Side-chain replacements in a nanobody against a toxin from Aurantimonas sp. 22II-16-19i

Target toxin, possibly a single domain of it: MKIAWSDEKDAILKQQYGFGFDRVVVALSAERLLDERAHPNRVRYPHQYQWIVEIDGYAWVVPFVRRADGVFFKTMYPSRKATKHYLESRK

Starting nanobody, numbered sequentially like the target: QVQLVESGGGLVQAGGSLRLSCAASGSLFSVLLMGWYRQAPGKQRELVAAISDDGGANYADSVKGRFTISRDNAKNTVYLQMNSLKPGDTAVYYCNLLSLEGVRVRRYWGQGTQVTVSS

Computed backbone of the complex, before any changes:
């Protein structure tokens, strides 16, 4: 699988937010990828990257690692800073 | 570097069926998603369906239960089976491919195929 994640982490996210990583795939499918960047904490996470996606009008940060033939999502969290930067500035 | 070629569009009576195909060729890296978008005259392009390499599919609400997306990974080809067609499904249908090239994604589009549903 080229897009993958931990089922255990996905369950935690579903309990916390009411949805999980599959909503990131929907966002990618629907042209809701807002940005791509290296993880800002290069010391702790030197091999992680981030996608910024729009879900329900809000920006979500999706840290991931590159695999040989795909990506592995580590987590996802909503970001007020990213929402202001990517979604509110578009007006 | 990536070329997408759609086929299978045409004119069909309401209630009928069509099967679209889209073959990808060229410099194919990690193909994350393939899918179909459509655009009717005067409207914005909208997602119809997308499918990942493991067969996980997502659909627009307007087509759920009527359309089925599938893919043949060996041929890098995606299909859209469209049943119970309605005049509101009339549009140009575009194949779409999302690839991971290094750590950046690239999105590729086909030229489109016309689907016309007469009442």
């Amino acid at each position: 699988m080229k897009i993958a994640w931990s089922d255990e982490k996905d369950a935690i996210l579903k309990q916390q937010y009411g949805f999980g990583f599959d909503r990131v795939v929907v966002a990618l499918s629907a042209e809701r990828l807002l940005d791509e960047r290296a993880h800002p904490n290069r010391v702790r996470y030197p091999h992680q990257y981030q996608w910024i996606v729009e879900i329900d009008g809000y920006a979500w940060v999706v840290p991931f690692v590159r695999r040989a033939d795909g990506v592995f999502f580590k987590t996802m969290y909503p970001s007020r800073k990213a929402t202001k930067h990517y979604l509110e500035s578009r007006k | 570097q990536v070329q997408l070629v759609e086929s299978g569009g045409g004119l069909v009576q309401a209630g009928g069926s069509l099967r679209l195909s889209c073959a990808a060729s060229g410099s194919l890296f990690s193909v994350l998603l393939m899918g179909w978008y459509r655009q009717a005259p005067g409207k914005q392009r909208e997602l119809v369906a997308a499918i990942s390499d493991d067969g996980g599919a997502n659909y627009a609400d307007s087509v759920k239960g009527r359309f089925t997306i599938s893919r043949d990974n060996a041929k890098n080809t995606v299909y859209l089976q469209m049943n119970s067609l309605k005049p509101g499904d009339t549009a140009v249908y575009y194949c779409n491919l999302l690839s991971l090239e290094g750590v950046r994604v690239r999105r590729y589009w086909g030229q489109g195929t016309q689907v016309t549903v007469s009442s």

Binding was never measured, and every structure and outcome below is a computed prediction.

(1) The predicted effect of L33->V/D53->T on binding was a large reduction from the starting design, the initial reference. In the nanobody, CDR1 residue L33 had rested against target L28, while CDR2 residue D53 had touched target M1 and K2 and hydrogen-bonded to the K2 backbone. The variant could not be placed reliably on the toxin, and neither replacement could be singled out.

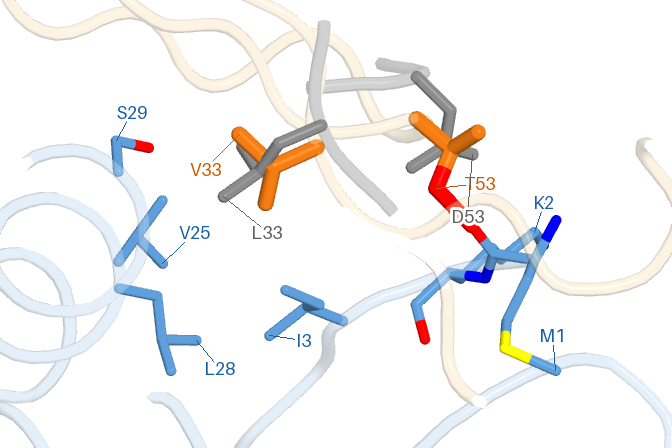
L33->V/D53->T near target M1, K2 and L28, with old side chains gray, new ones orange and target residues blue. Only one of the repeated predictions is pictured each time, with dashes for its possible hydrogen bonds; the text goes by what most predictions agree on, which may be fewer bonds.

(2) With G56->M introduced, the computed verdict was improvement, and this variant became the reference. The CDR2 glycine had made no lasting contact, whereas methionine reached target D22 and V25. Its long, flexible side chain probably covered nonpolar surface that glycine had left exposed. Nanobody S30 also gained a hydrogen bond to the backbone of target D69.

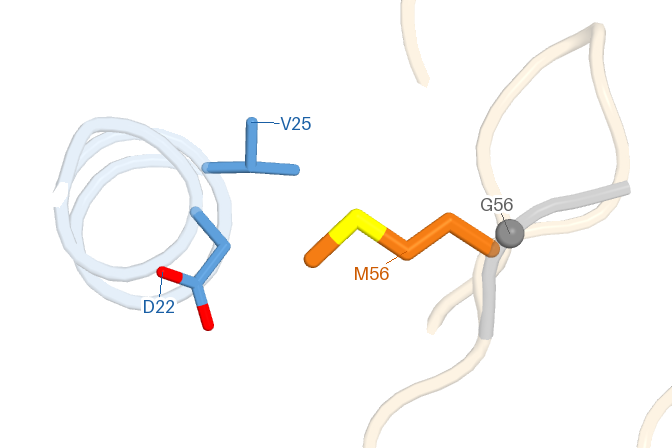
G56->M beside target D22 and V25.

(3) V31->K/V105->N was predicted to make the nanobody bind far worse, and no dependable complex emerged. V31 in CDR1 had only grazed target K2, but V105 in CDR3 had lain against target L33 and W51, its backbone hydrogen-bonded to target E36. A polar amide plausibly suited that hydrophobic patch poorly, although placing one lysine near another may also have contributed.

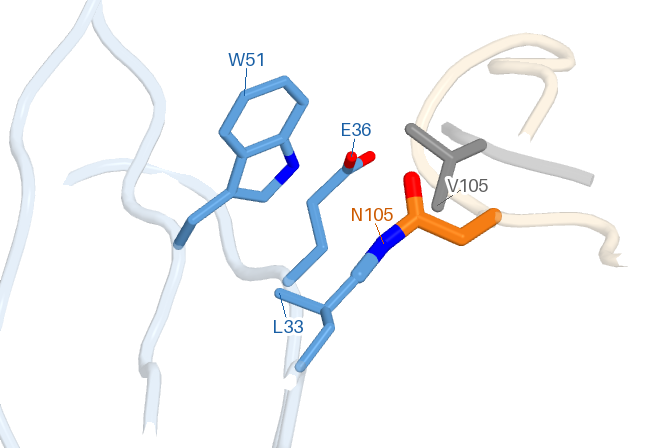
V105->N with target L33, E36 and W51.

(4) The modelled interaction of the L32->V/D54->E variant lost strength against the reference. CDR1 residue L32 had spanned target K2 and I3, and the shorter valine reached only I3. In CDR2, glutamate touched target M1 as aspartate had. Reduced coverage of the toxin's first strand was a possible cause, but contacts also shifted elsewhere.

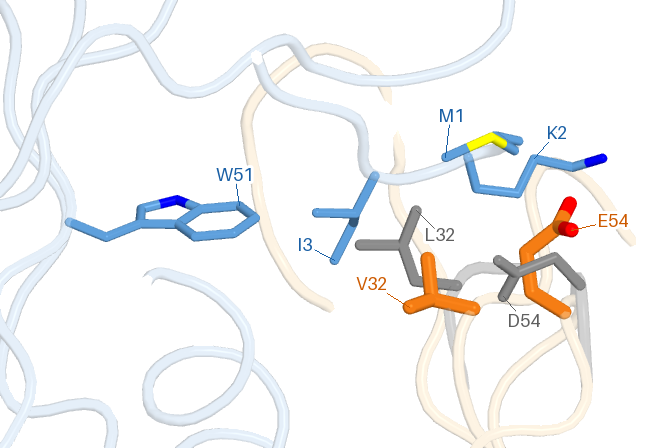
L32->V/D54->E near target M1, K2 and I3.

(5) Predicted binding after A50->N/D53->L was much weaker. In CDR2, asparagine kept alanine's contact with target S29 and added a hydrogen bond to it. Leucine, however, scarcely reached target M1 and lacked aspartate's bond to the K2 backbone, while nanobody S30 and L32 lost their respective contacts with target D69 and K2. Position 53 may have needed a polar group, though the two replacements were not separated.

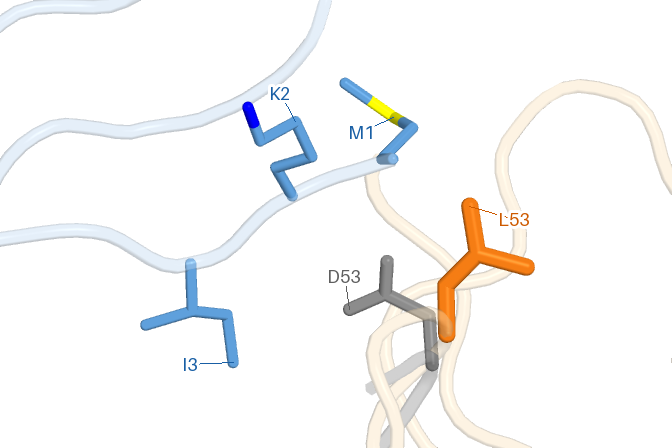
D53->L beside target M1, K2 and I3.

(6) For R107->S, the computed outlook was strongly negative. The CDR3 arginine had hydrogen-bonded to the backbone of target L28 and lain against target E31, whereas serine merely brushed S29 and E31. CDR1 contacts also rearranged. Arginine's reach, and its positive charge beside a glutamate, probably helped anchor the nanobody at the end of this helix.

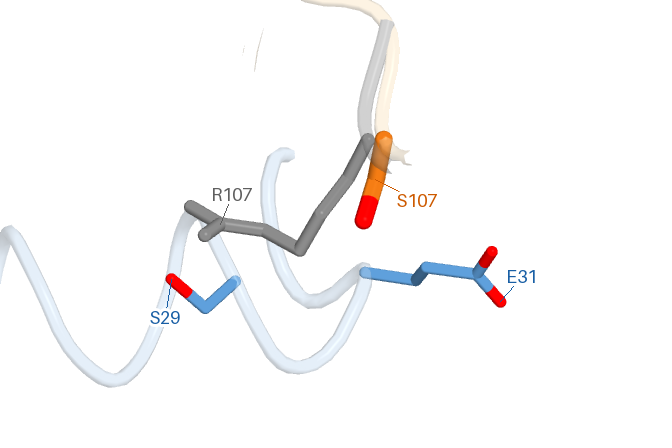
R107->S near target S29 and E31, with the old binder laid onto the new pose.

(7) Judged against the reference, the predicted effect of D54->G/N58->H was roughly neutral, and the pair was not retained. Glycine gave up most of the contact with target M1. Histidine, also in CDR2, preserved asparagine's contact with target V26 and its hydrogen bond to S29. Either polar side chain apparently served at 58, and the side chain at 54 seemed dispensable.

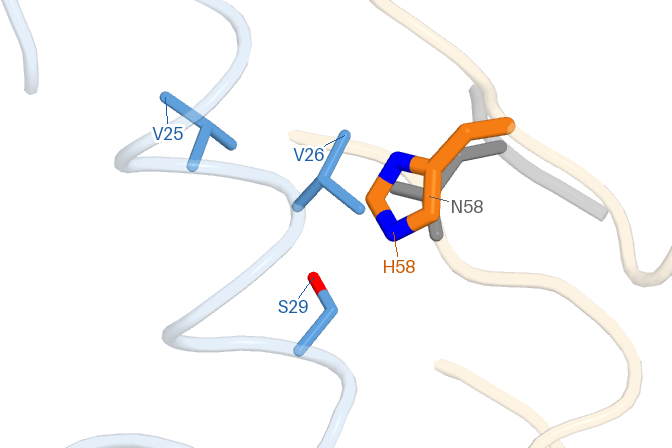
N58->H with target V25, V26 and S29.

(8) When S30->F was introduced, the modelled verdict was impairment. The CDR1 serine had touched target D69 and hydrogen-bonded to its backbone. Phenylalanine lost that bond and lay against target K2, R66 and D69. Despite its wider contact, a bulky nonpolar ring was probably a poor match for these charged neighbours.

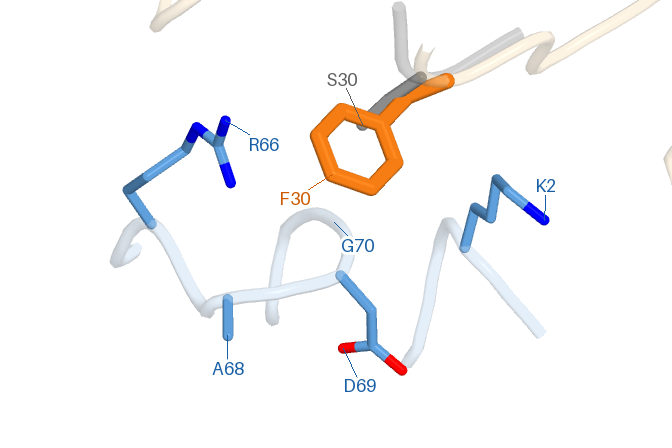
S30->F among target K2, R66 and D69.

(9) L98->Q was expected to make the nanobody bind far worse. This CDR3 leucine had met target L28, and with glutamine the prediction settled on no credible arrangement. Enclosing a polar amide at a leucine-to-leucine contact may have been costly, or the replacement may have disturbed the base of the loop.

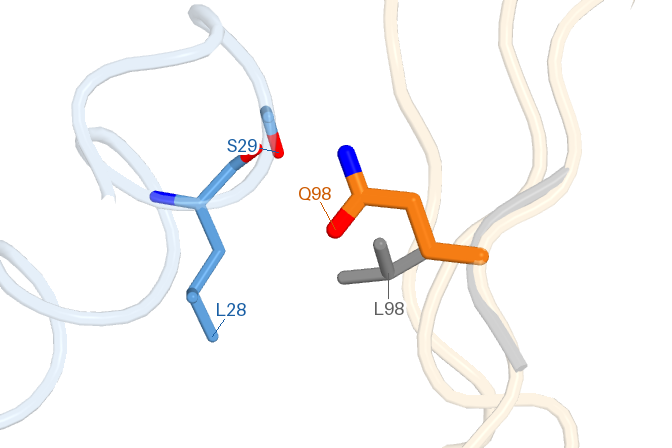
L98->Q near target L28 and S29, with the variant laid onto the earlier design's pose.

(10) The D53->T/V105->L variant gained predicted strength and became the reference. Leucine kept valine's contacts with target L33 and W51 and the backbone bond to E36, perhaps filling the patch more fully. Threonine hydrogen-bonded to the backbone of target M1 instead of K2. CDR1 likewise exchanged target D69 and K2 for M1, with which nanobody V31 formed a backbone-to-backbone bond. Threonine's acceptability here cast suspicion on L33->V in variant 1.

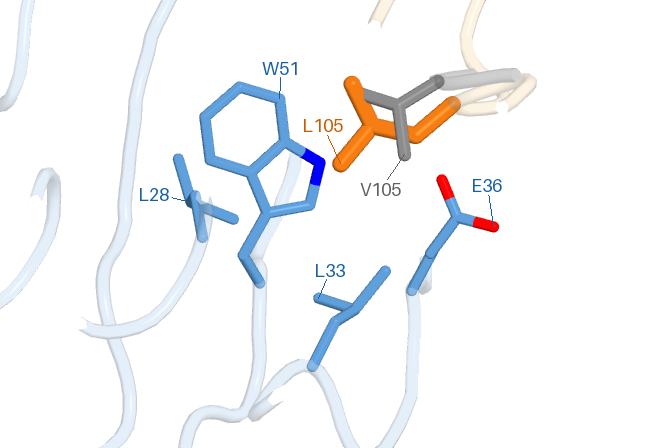
V105->L with target L33, E36 and W51.

(11) Computed binding after F29->L/R107->A was weaker. At CDR1 position 29, both side chains only skimmed target M1. Alanine at 107 lost arginine's bond to the target L28 backbone and its contact with E31. As in variant 6, removing the arginine was the likely cause, and new contacts from nanobody V103 to target W51 and F64 evidently did not compensate.

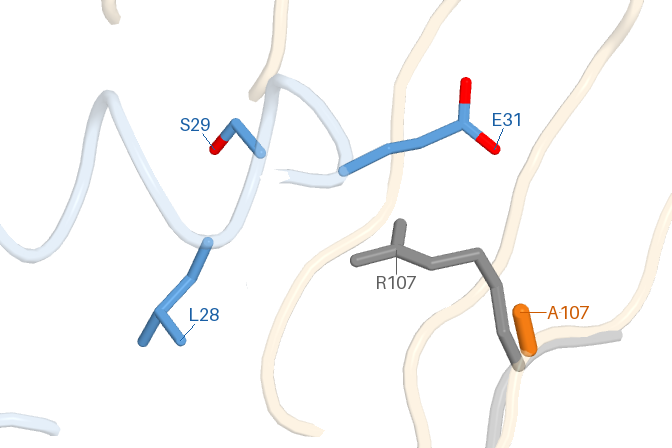
R107->A near target L28, S29 and E31.

(12) The predicted outlook for L33->I/S52->T was positive, and both replacements entered the reference. Nanobody L33 had by then lain against target I3 and V25, and isoleucine kept only I3. In CDR2, threonine lightly touched both target residues, where serine had made no stable contact. The two β-branched side chains may have fitted this nonpolar surface better, but the contacts did not clearly explain the gain.

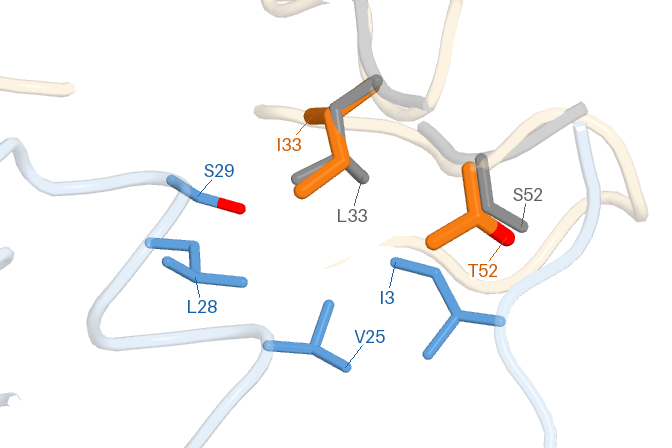
L33->I/S52->T beside target I3 and V25.

(13) The modelled effect of L105->F was a large reduction in binding. Phenylalanine retained the contact with target L33 and the backbone bond to E36, but lay against E36 instead of W51. Hydrophobicity alone thus seemed insufficient, the rigid ring presumably being too large to sit beside the tryptophan as valine and leucine had.

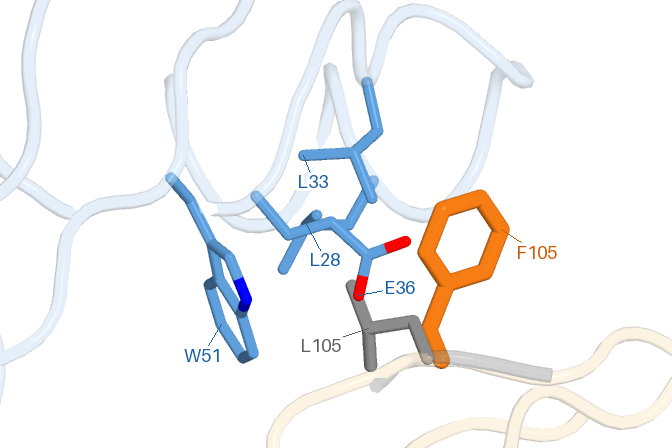
L105->F with target L33, E36 and W51.

(14) With L32->P/E101->N, the computed verdict was severe impairment. Position 101 in CDR3 had no consistent target contact before or after. Proline kept leucine's contact with target I3 but lost M1, and the hydrogen bonds from nanobody V31 to target M1 and from nanobody N58 to target S29 disappeared. Proline's constrained backbone probably distorted CDR1, although it was not tested alone.

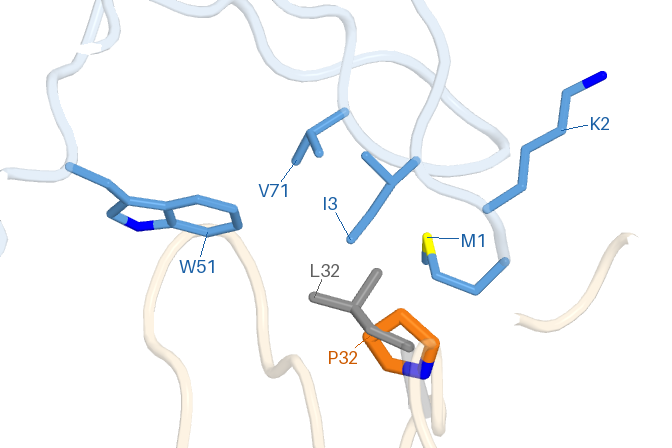
L32->P near target M1, K2 and I3.

(15) The reversion T53->D was predicted to leave binding about the same, and threonine was kept. Aspartate moved the hydrogen bond from the backbone of target M1 back to that of K2, and CDR1 regained target K2 and D69 at the expense of M1 contacts. The two arrangements appeared comparable, suggesting that V105->L had supplied most of the gain in variant 10.

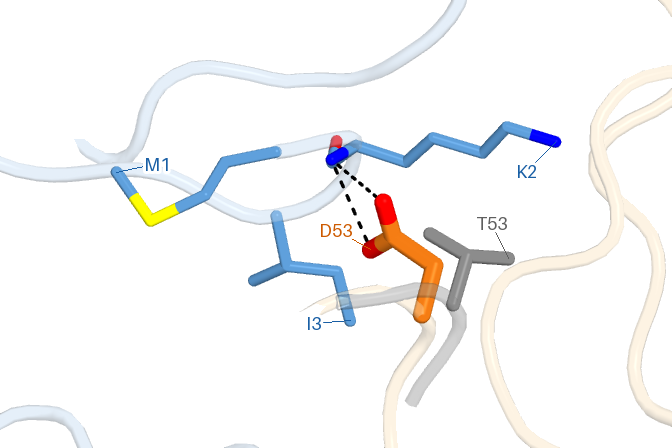
T53->D beside target M1, K2 and I3.

(16) The S30->D variant roughly kept the predicted strength of the reference and was not adopted. Aspartate touched target M1 as serine had and added a salt bridge to target R66. The cost of stripping water from the two charges may have cancelled the benefit of pairing them.

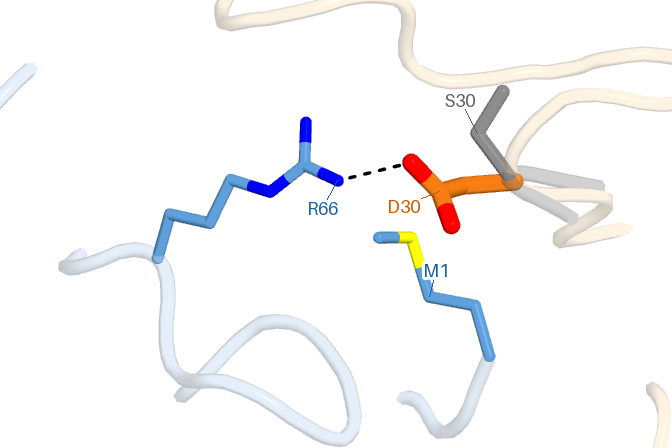
S30->D with target M1 and R66.

(17) Modelled binding after L98->F was much weaker. Phenylalanine pressed against target L28, with which leucine had retained only slight contact. However, nanobody N58 lost its hydrogen bond to target S29, framework Y37 its bond to the target E31 backbone, and framework W109 its contact with E31. The larger ring probably wedged these surfaces apart.

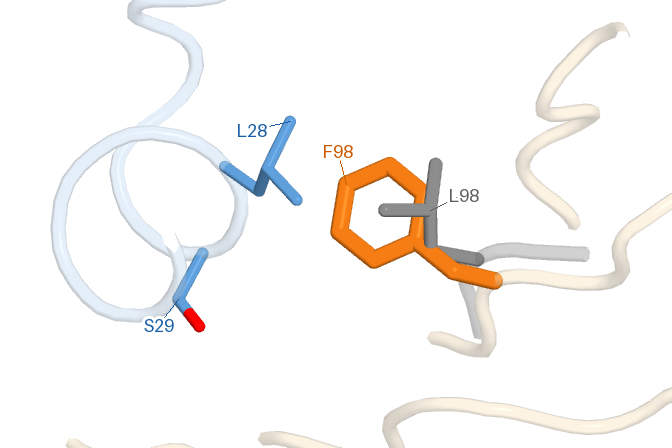
L98->F near target L28 and S29.

The best design was variant 12, which carried L33->I/S52->T/D53->T/G56->M/V105->L. It had a confidently modelled interface and was predicted to bind far better than the starting nanobody.

Final sequence: QVQLVESGGGLVQAGGSLRLSCAASGSLFSVLIMGWYRQAPGKQRELVAAITTDGMANYADSVKGRFTISRDNAKNTVYLQMNSLKPGDTAVYYCNLLSLEGVRLRRYWGQGTQVTVSS

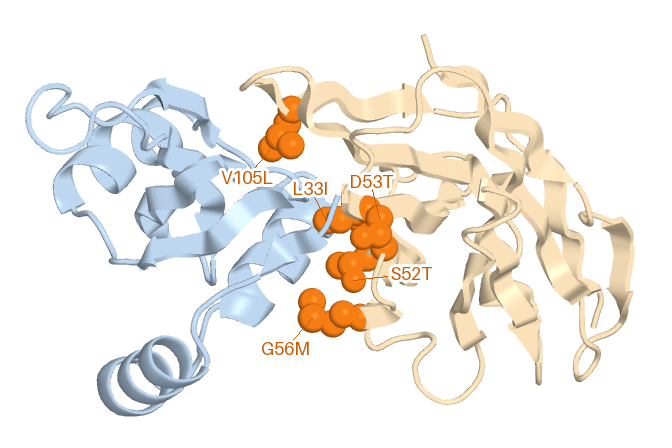
The final complex, with the target pale blue, the binder pale orange and side chains that differ from the start as orange spheres.

For this toxin, the predictions favored well-fitted aliphatic side chains on its nonpolar patches: leucine at nanobody 105 against target L33 and W51, leucine at 98 near target L28, methionine at 56 against target V25, and L32 and I33 against target I3, the latter accompanied by T52. Among polar residues, they favored arginine at nanobody 107 for the target L28 backbone and E31, threonine or aspartate at 53 for the toxin's N-terminal backbone, asparagine or histidine at 58 for target S29, and a small polar residue at 30. Framework Y37, R45, L47 and W109 met target S29 to E31, including a salt bridge from R45 to E31, while CDR3 residues L100, G102 and V103 engaged target R66 and Y49. None of these seven was varied.

The predictions disfavored phenylalanine at nanobody 30, 98 or 105, glutamine at 98 and a short side chain at 107. Asparagine at 105, leucine at 53, valine at 33 and valine or proline at 32 were also suspect, though each was tested only alongside another replacement.